The target is a LexA repressor DNA-binding domain-containing protein from Streptomyces.

Target sequence: MRGLDGLTPRQEEIVRCARRWVAEYGEAPSVRELGEAVGLSSSGSIAYQLRRMREAGVVVETRGRRSDRCPHCGR

Starting nanobody, numbered sequentially: QVQLVESGGGLVQAGGSLRLSCAASGITDSLALWAWYRQDPGKQRALVARIYSADNTRYDDSVKGRFTISRDNAKNTVHLQMNSLKPEDTAVYYCNAYDTFNLRFYWGQGTQVTVSS

Predicted starting complex, target first:
């Protein structure tokens, strides 16, 4: 477990899918797009996984929230 | 750690041109998705253009045909060629990059573009 220490196999797949999404579509994925790409049937399931990953120190920034806001703008 | 620094902004008359540049320093090997955003007073930043590759670009409708985003991979820079400028193009322009390895966005400090009529 290197660079992704403490992640489940599902969470590692989320990271791989996010990287592949950018290569395929030329943009960062949204939360919904990422959930669909990894086969999670609800937005709650993908949101739960992303929260657990953040607790483990792995952040996946998605389009439409952080990408629209800078530290100076969204305060 | 990545730092983005914009340059090339300034004052120009309507109908004129500017070329914005953004240089990245630090660990830049995974910066794959680049963009320019603009910010108007009191509003959130809005996408102007983004580039993944020479064949994969996107533009806001208001700038199509006037602005061109391009990337110089050898220099870790991205450019925004701004032609046929209009007063409504006046804004602070920010460089943005997405690191596809650590899946994080980075932002520059912004450069002012002012277009006088």

All structures here are predicted, and the binding outcomes are computed from them rather than measured.

What happens if we change the binder's tyrosine 52 to asparagine and phenylalanine 101 to arginine?

Prediction: Binding is expected to be much weaker. Tyr52 in CDR2 rests against target Val22, Ala23 and Gly26, and Phe101 in CDR3 against target Arg19. The mutant has no reliable pose, possibly because it gives up aromatic packing. The starting design remains the current lead.

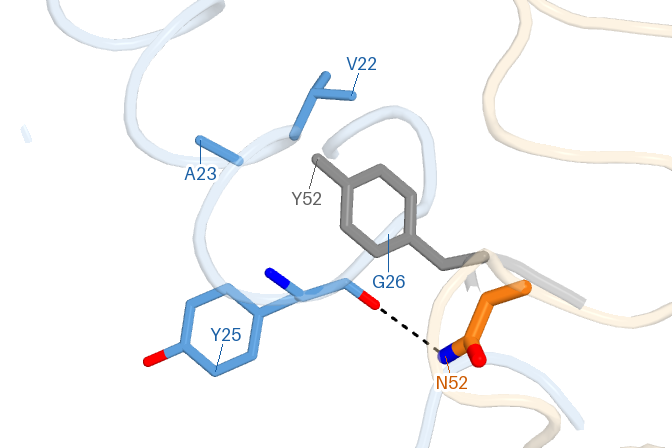
Tyrosine 52 to asparagine beside target Val22, Ala23 and Gly26, with the old side chain gray, the new orange and the target blue. Only one of the repeated predictions is pictured each time, with dashes for its possible hydrogen bonds; the text goes by what most predictions agree on, which may be fewer bonds.

What about asparagine 102 to leucine with leucine 103 to serine, both in CDR3?

Prediction: The modelled interface deteriorates sharply. Asn102 only grazes the target, but Leu103 nestles among its Val15, Ala18, Arg19 and Val60. Small, polar serine probably cannot cover this largely hydrophobic patch, though the mutant cannot be placed with confidence.

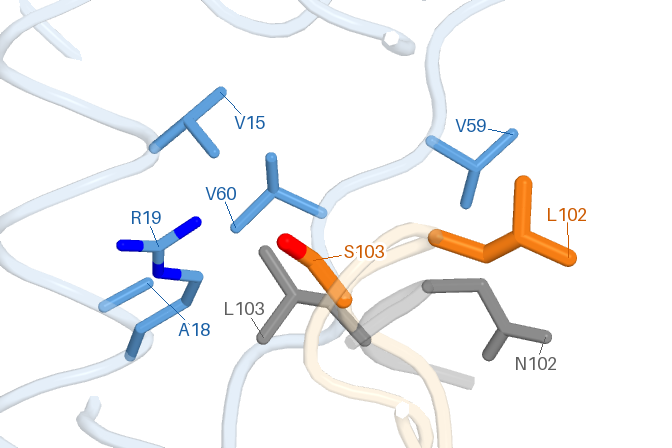
Leucine 103 to serine and asparagine 102 to leucine, near target Val15, Val59 and Val60.

How does CDR3 respond to threonine 100 to glutamate with phenylalanine 101 to arginine?

Prediction: This is a better predicted binder, and it becomes the current lead. Glu100 keeps the backbone hydrogen bond to target Arg19 and lies against that residue, whereas threonine touched target Val22. Opposite charges may help, although no salt bridge is seen. Arg101 loses phenylalanine's contacts with Arg19 and just brushes target Leu4.

The pose also shifts: binder Arg50 trades its salt bridge with target Glu27 for a hydrogen bond to the backbone of target Glu24. Neither edit can be credited alone.

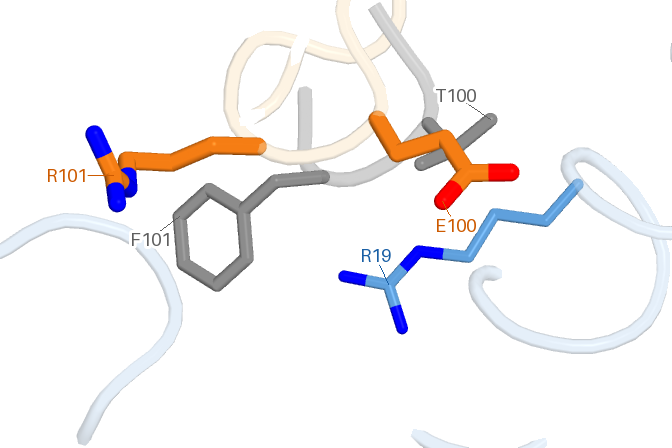
Threonine 100 to glutamate and phenylalanine 101 to arginine near target Arg19, with the old binder laid onto the new pose.

What follows from leucine 33 to valine in CDR1 and arginine 50 to leucine in CDR2?

Prediction: Modelled binding is greatly reduced. In the current lead, Arg50 hydrogen-bonds to the target backbone at Glu24 and Tyr25, which a leucine side chain cannot do. Val33 keeps target Val22 but exchanges Gly26 for Ala23. The shifted binder gains hydrogen bonds through its Tyr37 and Arg58, apparently without making up the loss.

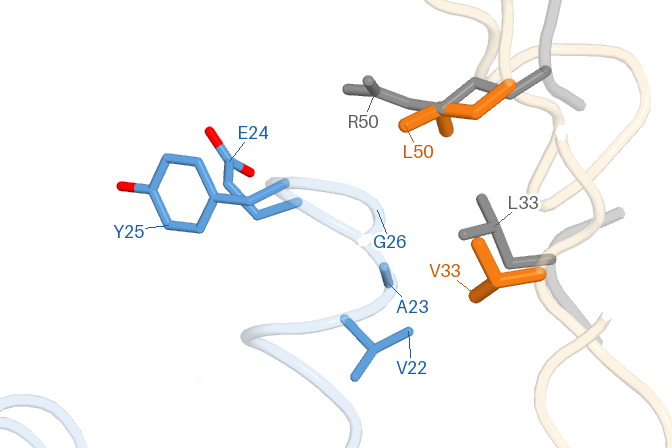
Arginine 50 to leucine and leucine 33 to valine, beside target residues Val22 through Gly26.

And if the binder's edits are arginine 50 to valine and leucine 103 to phenylalanine?

Prediction: The pair is expected to hurt badly. No dependable pose emerges. Valine lacks arginine's hydrogen-bond donors, and a rigid phenyl ring may fit poorly where leucine meets target Val15 and Val60.

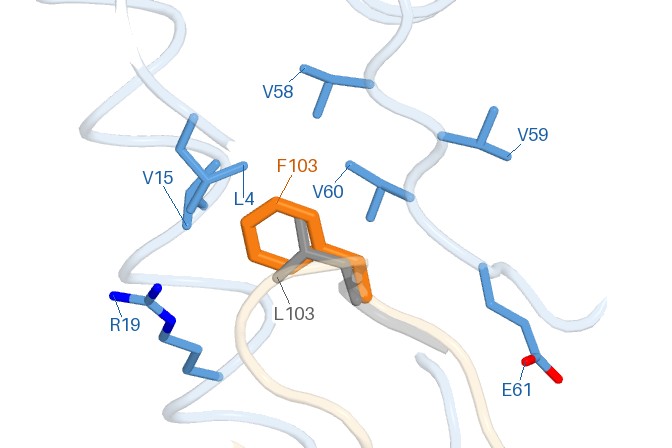
Leucine 103 to phenylalanine, overlaid on the current lead's pose, near target Val15 and Val60.

What do arginine 58 to lysine in CDR2 and aspartate 99 to serine in CDR3 do?

Prediction: Computed binding is improved, and both edits join the current lead. Neither position holds a steady contact with the target before or after. One edit keeps a positive charge and the other removes a negative one, but the contacts do not explain the gain.

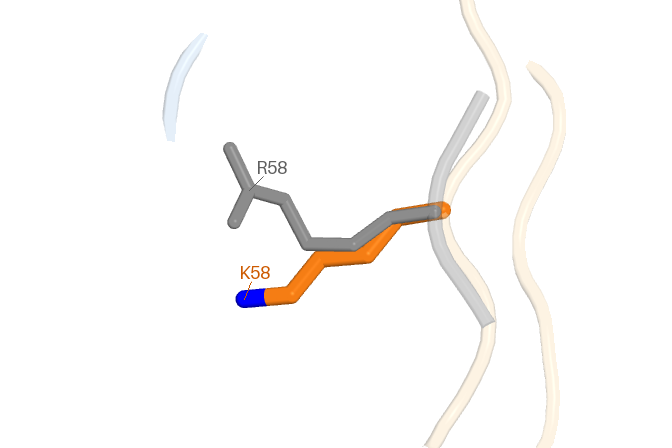
Arginine 58 to lysine, with no target residue near enough to draw.

How does the binder fare with arginine 50 to tyrosine and tyrosine 98 to glutamate?

Prediction: It is a far poorer predicted binder. Tyr98 in CDR3 lies on target Val22, a nonpolar partner ill suited to glutamate, while tyrosine at 50 may not reproduce arginine's bonds to the target backbone. The mutant's placement is too uncertain to check either idea.

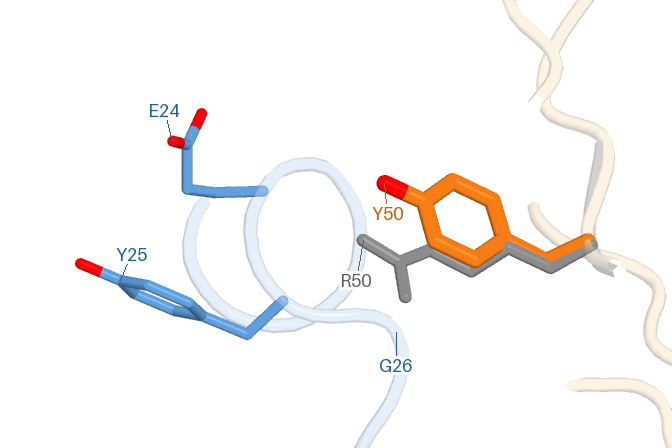
Arginine 50 to tyrosine, overlaid on the current lead's pose, near target Glu24, Tyr25 and Gly26.

What if CDR3 goes back, serine 99 to aspartate and glutamate 100 to threonine?

Prediction: Modelled binding is much weaker. Position 99 still has no steady contact, while Thr100 packs against target Val22 instead of Arg19. As the pose shifts, binder Arg50 regains its salt bridge with target Glu27 but loses its bond to Glu24, and binder Phe105 leaves target Val22 and Glu27. The salt bridge seems worth less than the arrangement it displaces.

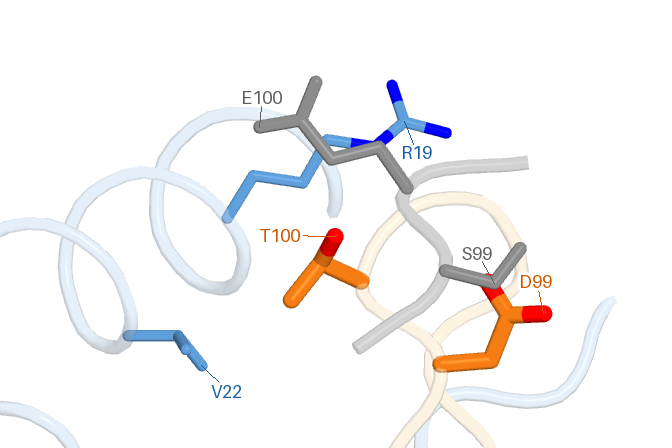
Glutamate 100 to threonine and serine 99 to aspartate, with target Arg19 and Val22.

Where do tyrosine 52 to methionine and leucine 103 to valine take the binder?

Prediction: The modelled interface deteriorates greatly. Locally, little changes: Met52 still touches target Ala23, and Val103 keeps target Val15, Val60 and the backbone bond with Glu61 while adding Leu4. However, the unedited binder Arg50 loses its bonds to target Glu24 and Tyr25, so the cost may be indirect.

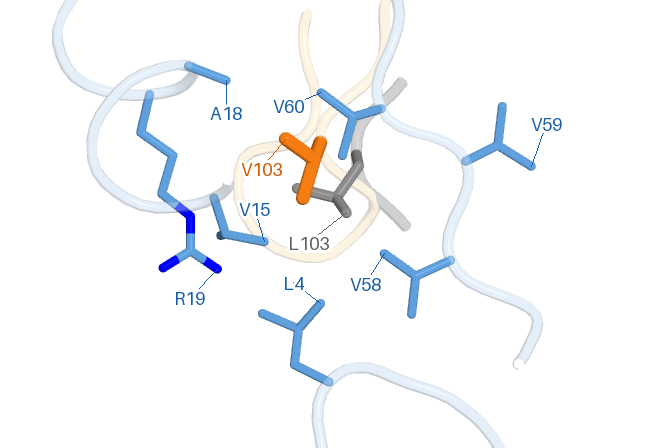
Leucine 103 to valine among target Leu4, Val15 and Val60.

What comes of arginine 50 to aspartate and tyrosine 52 to valine, both in CDR2?

Prediction: Expected binding is sharply reduced. The mutant finds no convincing pose. Aspartate would bring a short, negative side chain toward the target's backbone oxygens, and valine may not reach target Ala23 as tyrosine does.

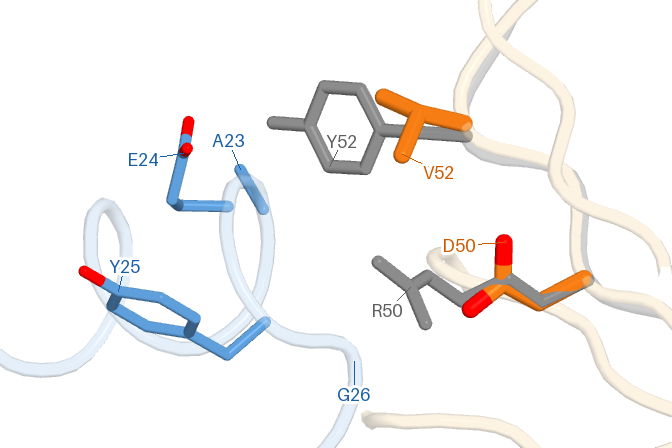
Arginine 50 to aspartate and tyrosine 52 to valine, overlaid on the current lead's pose, near target Ala23 through Gly26.

How about the binder's leucine 33 to tyrosine with arginine 50 to leucine?

Prediction: This mutant is a much poorer predicted binder. Leu33 sits against target Val22 and Gly26, where tyrosine could be too bulky, and leucine again removes the hydrogen-bonding side chain at 50. Without a trustworthy pose, these causes remain inferences.

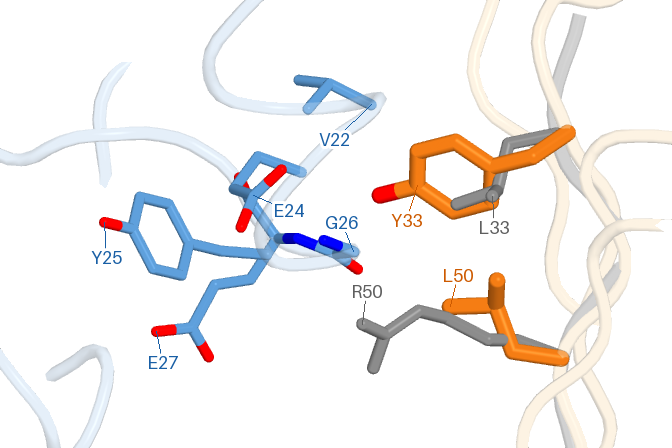
Arginine 50 to leucine and leucine 33 to tyrosine, overlaid on the current lead's pose, near target Val22, Glu24 and Gly26.

What is the effect of the binder's tyrosine 52 to tryptophan and phenylalanine 105 to glutamate?

Prediction: Computed binding is far weaker. Phe105 in CDR3 covers target Val22, Glu27, Ala28 and Glu61, so glutamate would likely face repulsion there. The mutant docks differently, with Glu105 skimming target Arg16 and Trp52 meeting target Pro9 and Glu12 instead of Ala23.

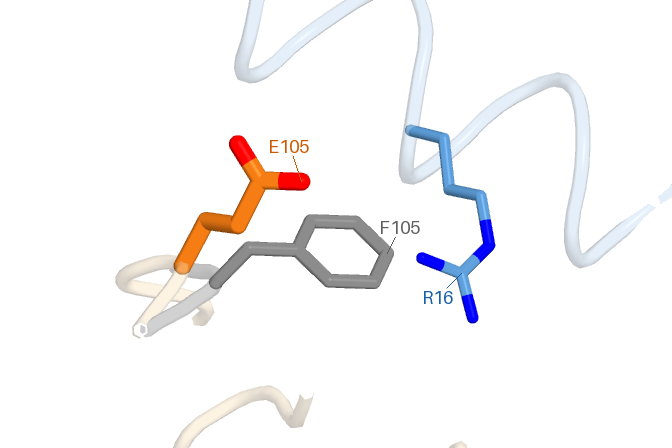
Phenylalanine 105 to glutamate near target Arg16, with the old binder laid onto the new pose.

What should we expect from glutamate 100 to tryptophan and phenylalanine 105 to tyrosine in CDR3?

Prediction: These edits are expected to hurt severely. Tryptophan puts bulk in place of a negative charge beside target Arg19, and tyrosine adds a hydroxyl that the site around binder Phe105 may not accommodate. No reliable pose shows which matters more.

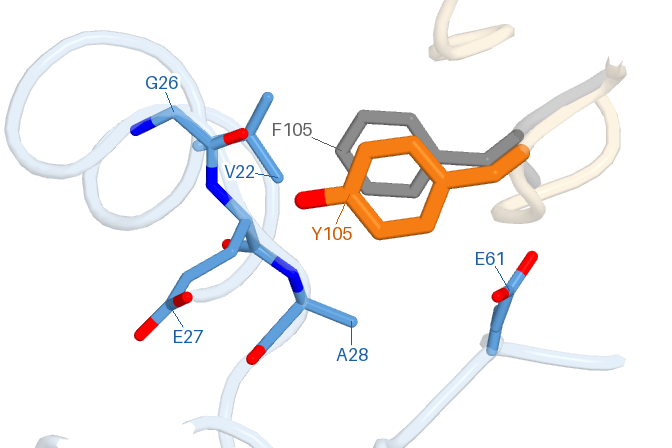
Phenylalanine 105 to tyrosine, overlaid on the current lead's pose, near target Val22, Ala28 and Glu61.

What about arginine 101 to isoleucine and asparagine 102 to aspartate in the same loop?

Prediction: Modelled binding is essentially unchanged, so the current lead stays. Arg101 has no steady contact, Ile101 only brushes target Arg2 and Leu4, and either residue at 102 grazes target Val59. Binder Ile27 gains packing and Asp29 a salt bridge with target Arg2, without evident benefit.

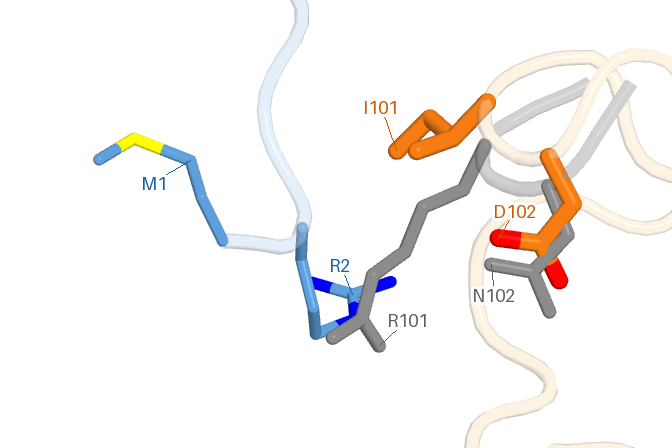
Arginine 101 to isoleucine and asparagine 102 to aspartate, with target Met1 and Arg2.

How does the binder take tyrosine 98 to arginine with leucine 103 to glutamine?

Prediction: Expected binding is greatly reduced. Tyr98 covers target Val22, and Leu103 covers target Val15 and Val60. Charged or polar replacements probably suit these valines poorly, and the mutant's position is left uncertain.

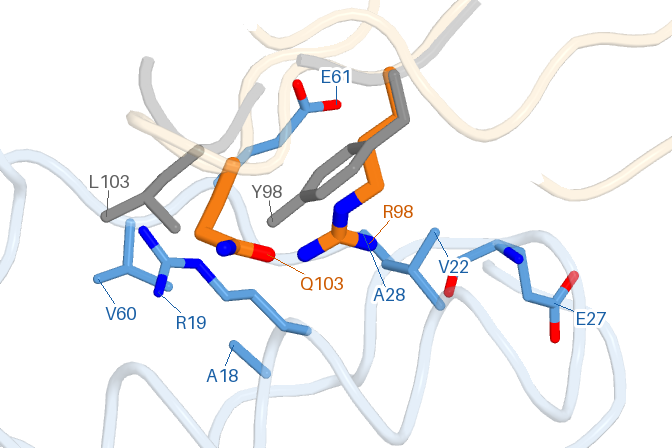
Leucine 103 to glutamine and tyrosine 98 to arginine, overlaid on the current lead's pose, near target Val22 and Val60.

What happens with the binder's arginine 50 to threonine and phenylalanine 105 to isoleucine?

Prediction: The modelled interface deteriorates severely, leaving no dependable pose. Threonine is probably too short to reach the backbone of target Glu24 and Tyr25. Isoleucine is hydrophobic but lacks the flat ring that lies against target Val22 and Ala28.

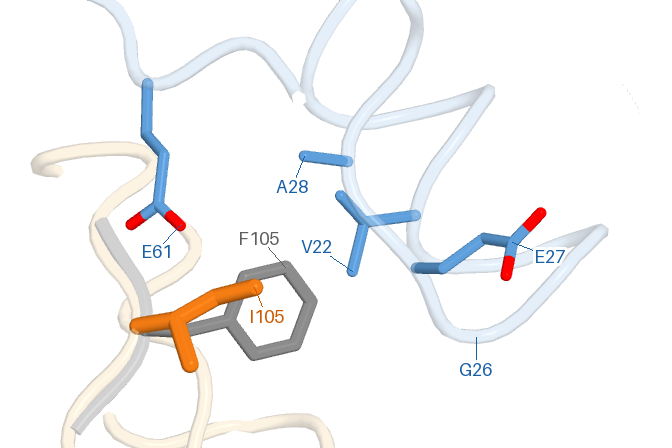
Phenylalanine 105 to isoleucine, overlaid on the current lead's pose, near target Val22, Ala28 and Glu61.

The best design overall carries arginine 58 to lysine, aspartate 99 to serine, threonine 100 to glutamate and phenylalanine 101 to arginine. Its modelled interface is confident, and its predicted binding is far stronger than the start's.

Final sequence: QVQLVESGGGLVQAGGSLRLSCAASGITDSLALWAWYRQDPGKQRALVARIYSADNTKYDDSVKGRFTISRDNAKNTVHLQMNSLKPEDTAVYYCNAYSERNLRFYWGQGTQVTVSS

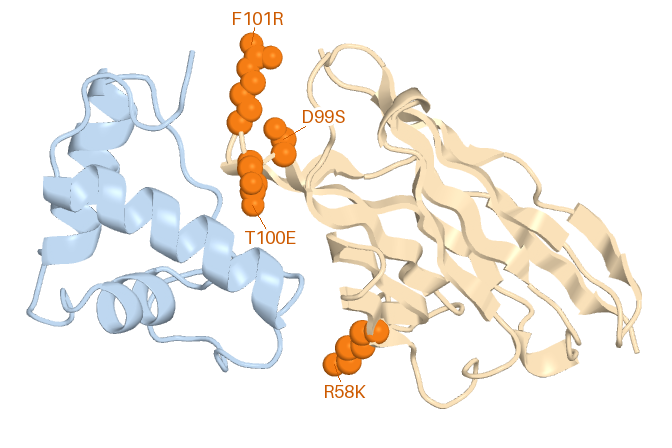
The final complex, with the target pale blue, the binder pale orange and side chains that differ from the start as orange spheres.

So what does this target want from a binder? The predictions favor arginine at 50, donating hydrogen bonds to the target backbone at Glu24 and Tyr25, and glutamate at 100 against target Arg19, accompanied by Ser99 and Lys58. They also favor well-fitted hydrophobic and aromatic side chains: Leu103 on target Val15 and Val60, Tyr52 on target Ala23, and Leu33, Tyr98 and Phe105 around target Val22. The binder backbone at 103 and 105 hydrogen-bonds to target Glu61, while positions 101 and 102 appear more tolerant.

Because every mutant pairs edits, these individual preferences are inferred. Within that limit, the predictions argue against replacing Arg50, putting charged or strongly polar side chains at 98, 103 or 105, or assuming that one hydrophobic shape can stand in for another.